Researcher: The target is acyl carrier protein: MLETDNALGGERERRVKEIVCEILEIDPAEVTEESLFKEDHDADSLRAIEILAALERNFGIVIDQAELSRMVNLAGVHEVVAEASAR

The starting nanobody, numbered sequentially like the target, is: DVQLVESGGGVVQPGGSLRLSCVASGYPFSKLSFGWYRQAPGKEREKVAHITTRGVGLYADSAKGRFTISRDESKNTVYLQMNSLRPEDTAAYYCRALNYQEGGAYWGQGTLVTVSS

All structures and binding outcomes here are computed predictions, not measurements.

The binder's S33 in CDR1 hydrogen-bonds to target E79, and its R96 in CDR3 forms a salt bridge with target E34. Is S33D+R96A predicted to help, hinder, or neither?

Modeller: A major hindrance. No reliable bound arrangement emerges. Aspartate probably repels E79 while alanine gives up the salt bridge, but their effects can't be separated.

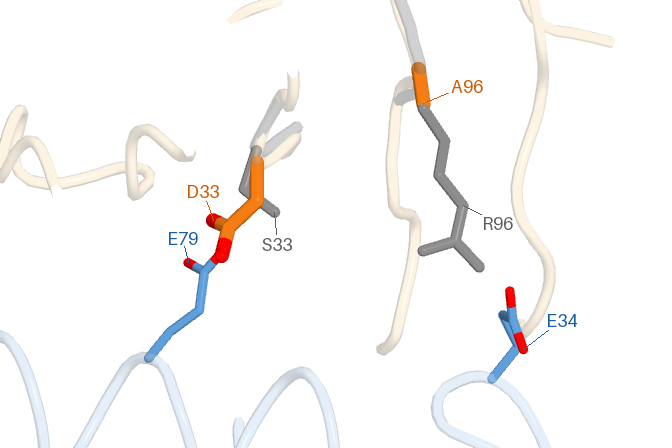
S33D+R96A overlaid on the earlier pose near target E34 and E79, with old side chains gray, new ones orange and target residues blue. Dashes in these pictures mark polar contacts in a single prediction; some don't hold up in repeat predictions, and the text doesn't count them.

Researcher: Any predicted benefit from S33R, replacing that same partner of E79?

Modeller: None, it's a severe liability. The binder finds no convincing placement. Arginine complements glutamate's charge, so the likely problem is bulk where serine fits.

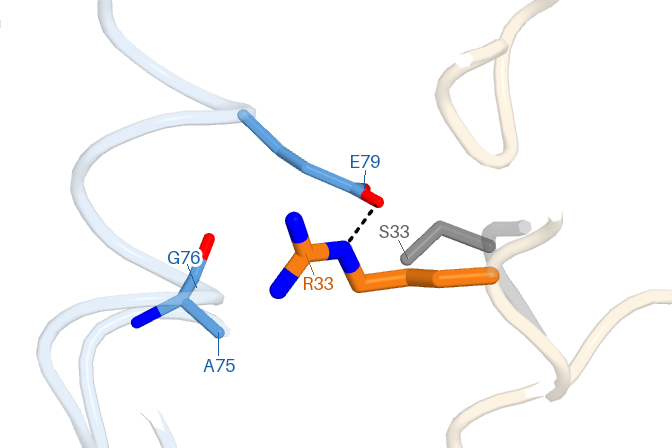
S33R beside target A75, G76 and E79.

Researcher: The binder's L58 in CDR2 rests against target N6, L8 and A82. Could L58A cost some grip?

Modeller: Yes, the predicted grip loosens. Alanine still meets N6 and L8 but not A82, and binder H50 loses its hydrogen bond to target E79. A methyl group may be too little for this partly hydrophobic patch.

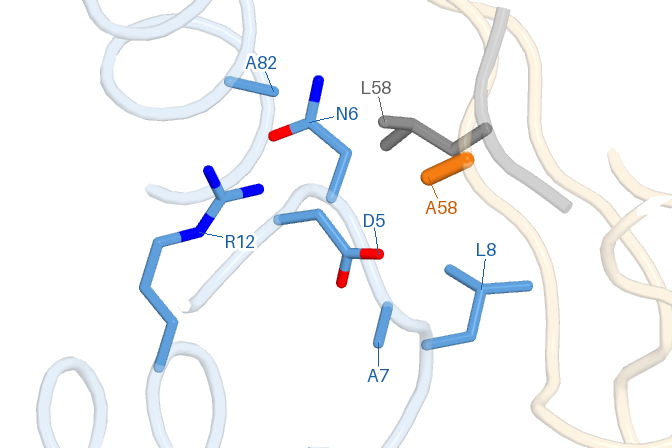
L58A with target N6, L8 and A82.

Researcher: The binder's Y100 in CDR3 lies against target R70 and G76, hydrogen-bonding to R70. How does Y100T change binding?

Modeller: It boosts predicted binding and becomes the baseline. Threonine only grazes target S69, R70, V72, G76 and E79. Those contacts don't explain the gain, though a smaller residue might let the loop settle more comfortably.

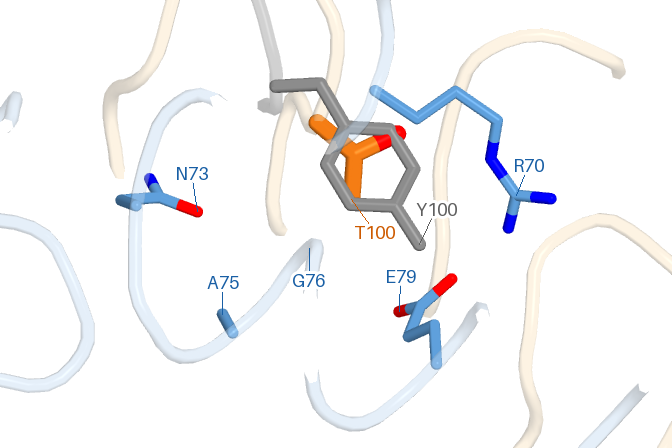
Y100T near target R70, G76 and E79.

Researcher: The binder's R54 in CDR2 salt-bridges target E67 and E83, near the like-charged R70. What's your verdict on R54Y?

Modeller: A predicted hindrance. Tyrosine touches both glutamates, hydrogen-bonds to E67 and retains a backbone hydrogen bond to E83. The salt bridges vanish, suggesting that this acidic spot prefers a positive charge.

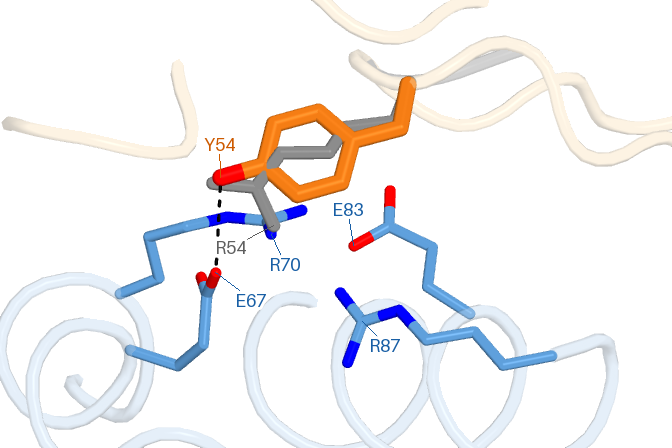
R54Y among target E67, R70 and E83.

Researcher: The binder's V56 in CDR2 contacts target A82, E83 and A86, while its R96 pairs with E34. Any benefit from V56Y+R96K?

Modeller: No, it's a predicted liability. Tyrosine adds contact with target N6, and lysine bridges both E33 and E34, but binder R54 loses its backbone hydrogen bond to E83. Either substitution could be responsible.

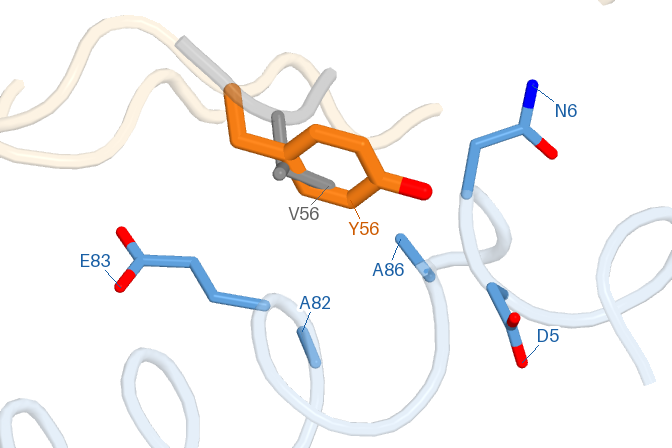
V56Y near target N6, A82, E83 and A86.

Researcher: Could V56Y alone, at that contact with A82, E83 and A86, weaken the hold?

Modeller: Yes, the modelled hold weakens. Tyrosine hydrogen-bonds to the backbone of target D5 and keeps A82 and A86, but leaves E83. R54's backbone bond disappears again. I infer that compact valine suits this helix surface better than a ring.

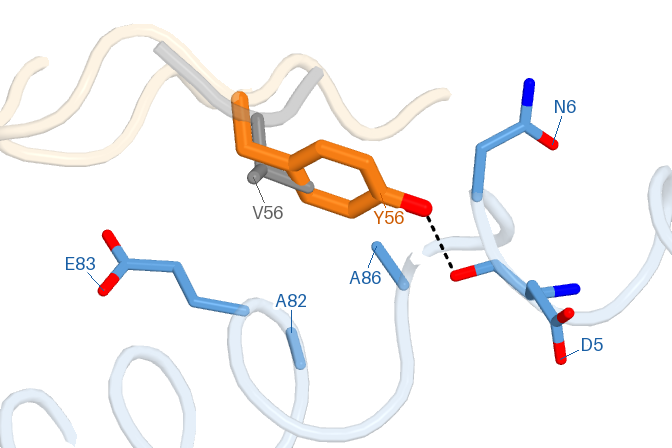
V56Y with target D5, A82, E83 and A86.

Researcher: The binder's G57 in CDR2 just brushes target N6, and its E102 in CDR3 brushes target L36. What does G57N+E102K do?

Modeller: It leaves predicted binding about as is, so the baseline stays. Both contacts remain faint, probably too peripheral to matter. Elsewhere, binder H50 gains contact with target L8, while binder T53 loses a hydrogen bond to R70.

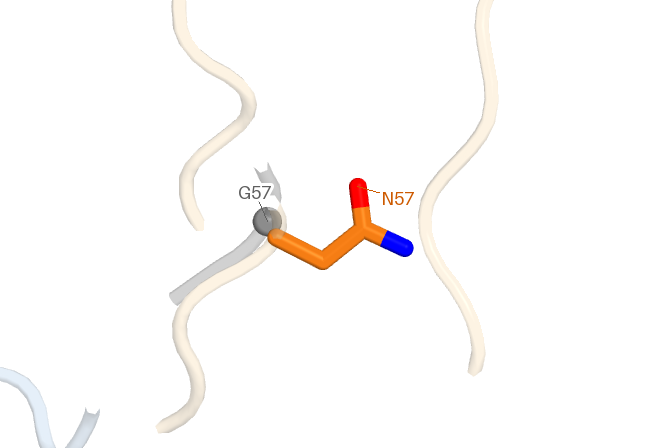
G57N, with no target residue near enough to draw.

Researcher: The binder's T52 in CDR2 sits against target E79 and E83, hydrogen-bonding to E83, and R54 bridges E67 and E83. Is T52K+R54S a help, a hindrance, or neither?

Modeller: A large predicted hindrance, with no dependable pose. Lysine may crowd threonine's site, and serine cannot form the salt bridges. The blame can't be divided.

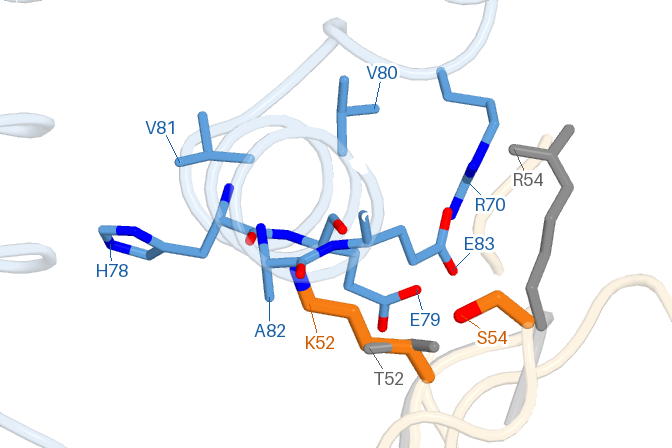
T52K+R54S overlaid on the earlier pose near target R70, E79 and E83.

Researcher: The binder's Y59 in CDR2 makes backbone-to-backbone hydrogen bonds with target N6 and L8, and S33 bonds to E79. Any gain from S33K+Y59K?

Modeller: None, the prediction is far worse, and the complex has no trustworthy geometry. Lysine at 33 may be too long, as arginine seemed to be, though Y59K could contribute.

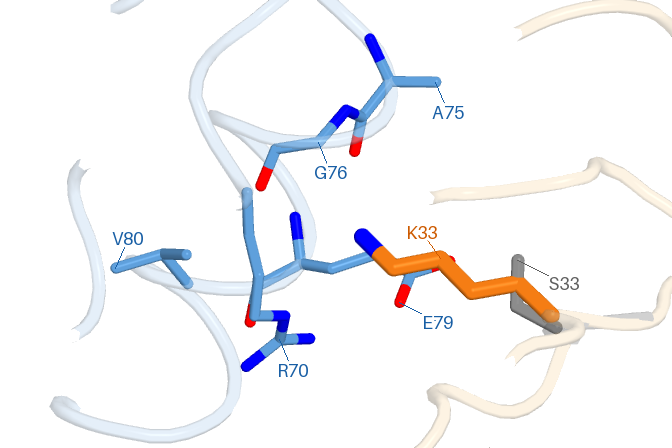
S33K overlaid on the earlier pose beside target A75, G76 and E79.

Researcher: The binder's L98 in CDR3 lightly touches target E34 and A75, while R54 holds E67 and E83. Could R54S+L98V cost some grip?

Modeller: Yes, the predicted grip loosens greatly. Serine hydrogen-bonds to E83 but makes no salt bridge, and valine has no lasting target contact. Losing the charge plausibly hurts, as with R54Y, but shortening L98 may too.

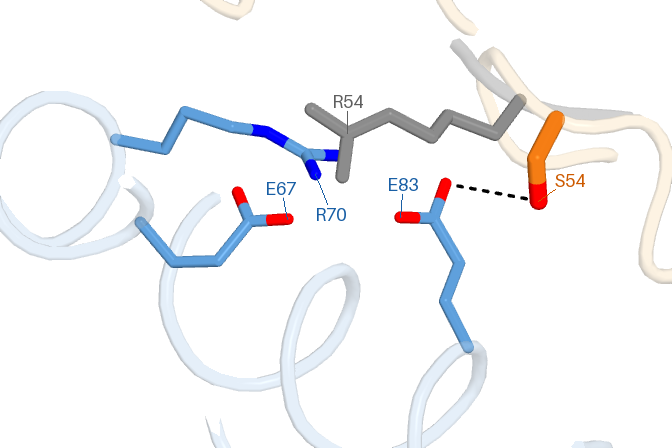
R54S with target E67, R70 and E83.

Researcher: The binder's L58 touches target N6, L8 and A82, whereas its G104 in CDR3 has no consistent contact. How does L58V+G104K affect binding?

Modeller: It improves predicted binding and is the new baseline. Valine contacts only L8, and lysine has no stable partner. The pose shifts: binder T100 gains a backbone hydrogen bond to target N73, while R54's backbone bond to E83 and Y59's to N6 and L8 disappear. Valine may retain hydrophobic bulk that alanine lacks, or lysine may suit this acidic target's overall charge. Neither is isolated.

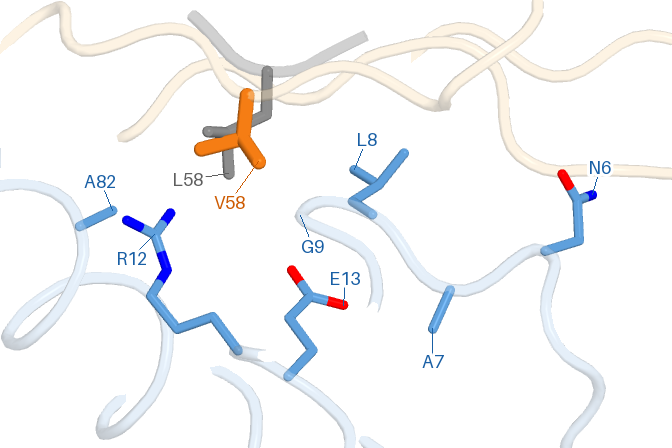
L58V near target N6, L8 and A82.

Researcher: The binder's T53 in CDR2 hydrogen-bonds to target R70 and, through its backbone, to E79. Your verdict on T53I?

Modeller: Neither help nor hindrance in the prediction, so it isn't adopted. Isoleucine leans on R70 and keeps the backbone bond, so packing may compensate for the lost hydroxyl. Binder Y59 also regains its backbone bond to target L8.

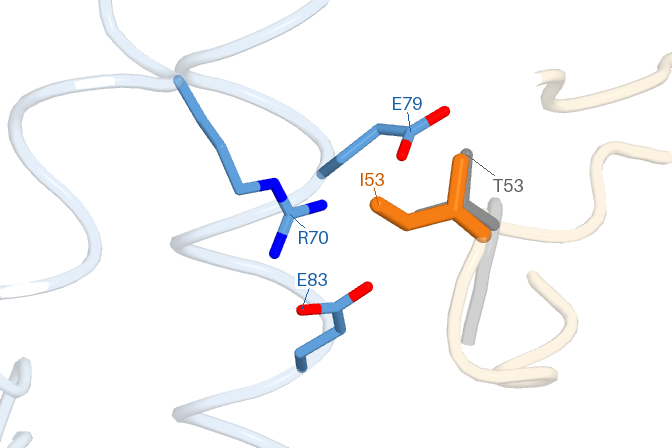
T53I beside target R70, E79 and E83.

Researcher: In the baseline, Y59 bonds backbone-to-backbone with target G9, and T53 still bonds to R70 and E79. Any benefit from T53I+Y59L?

Modeller: Yes, a predicted benefit, and both substitutions join the baseline. I53 again lies against R70 and bonds to E79, while L59's backbone pairs with L8. Since T53I alone is neutral, Y59L seems to make the difference, at least alongside it. The L8 bond also appears with T53I alone, so the contacts don't explain why.

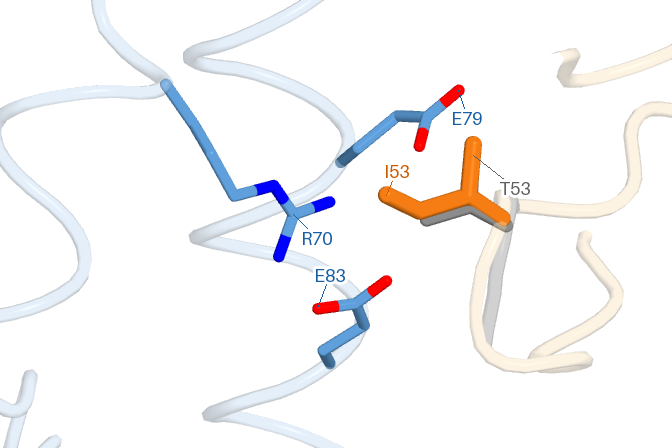
T53I with target R70, E79 and E83.

Researcher: The binder's L98 now rests on target A75, and S33 still bonds to E79. Could S33Y+L98F loosen the grip?

Modeller: Yes, drastically, in the prediction. The binder moves to a different pose, with both rings against target P28 and F98 also touching A29. One or both are probably too bulky for the original site.

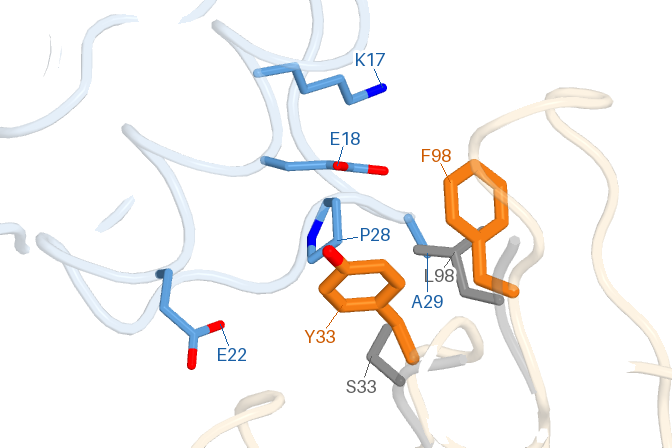
L98F+S33Y with the two binders overlaid, near target P28 and A29.

Researcher: The binder's R54 still bridges target E67 and E83, close to R70. What does R54K change?

Modeller: Predicted binding stays much the same, and the baseline keeps arginine. Lysine retains the E67 salt bridge and touches E83 without bridging it. Positive charge here appears to matter more than which residue supplies it.

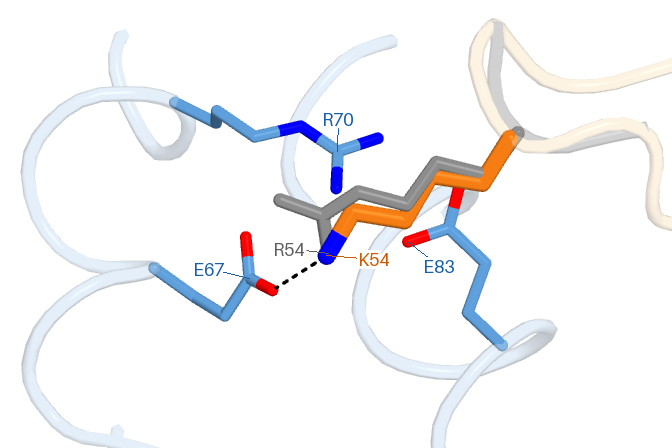
R54K among target E67, R70 and E83.

Researcher: The binder's L59 pairs its backbone with that of target L8. Does L59M help, hinder, or neither?

Modeller: Neither, as modelled, so leucine stays. Methionine keeps that bond, although binder L98 loses contact with target A75. Either flexible hydrophobic side chain seems acceptable where the backbone makes the contact.

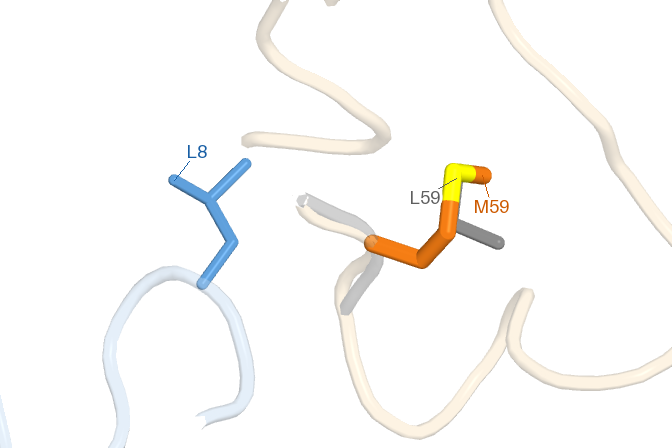
L59M beside target L8.

Researcher: Which design comes out best, and what does this target want?

Modeller: The best carries T53I+L58V+Y59L+Y100T+G104K and is predicted to bind far better than the start, with a confidently modelled interface: DVQLVESGGGVVQPGGSLRLSCVASGYPFSKLSFGWYRQAPGKEREKVAHITIRGVGVLADSAKGRFTISRDESKNTVYLQMNSLRPEDTAAYYCRALNTQEGKAYWGQGTLVTVSS

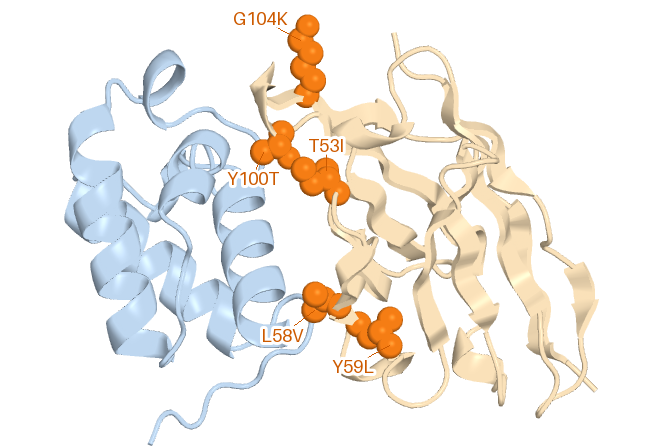
The whole final complex, with the target pale blue, the binder pale orange and side chains that differ from the start as orange spheres.

Modeller: The predictions favor small polar residues around target E79 and E83. Binder S33 and H50 hydrogen-bond to E79, as does I53's backbone, and T52 bonds to E83. They also favor arginine or lysine at binder 54, facing target E67 and E83. Binder R96 pairs with target E34, and framework K47 with E13, though neither role is tested alone.

Moderate hydrophobic residues suit the rest of CDR2: V56 on target A82 and A86, V58 against L8, and leucine or methionine at 59, whose backbone pairs with L8. In CDR3, the best design keeps L98 on target A75, and threonine is preferred to tyrosine at 100.

The predictions argue against bulk at binder 33, even with a complementary charge, and against removing the charge at 54, putting tyrosine at 56 or trimming 58 to alanine. On this acidic surface, they favor side chains that fit over those that merely reach more of the target.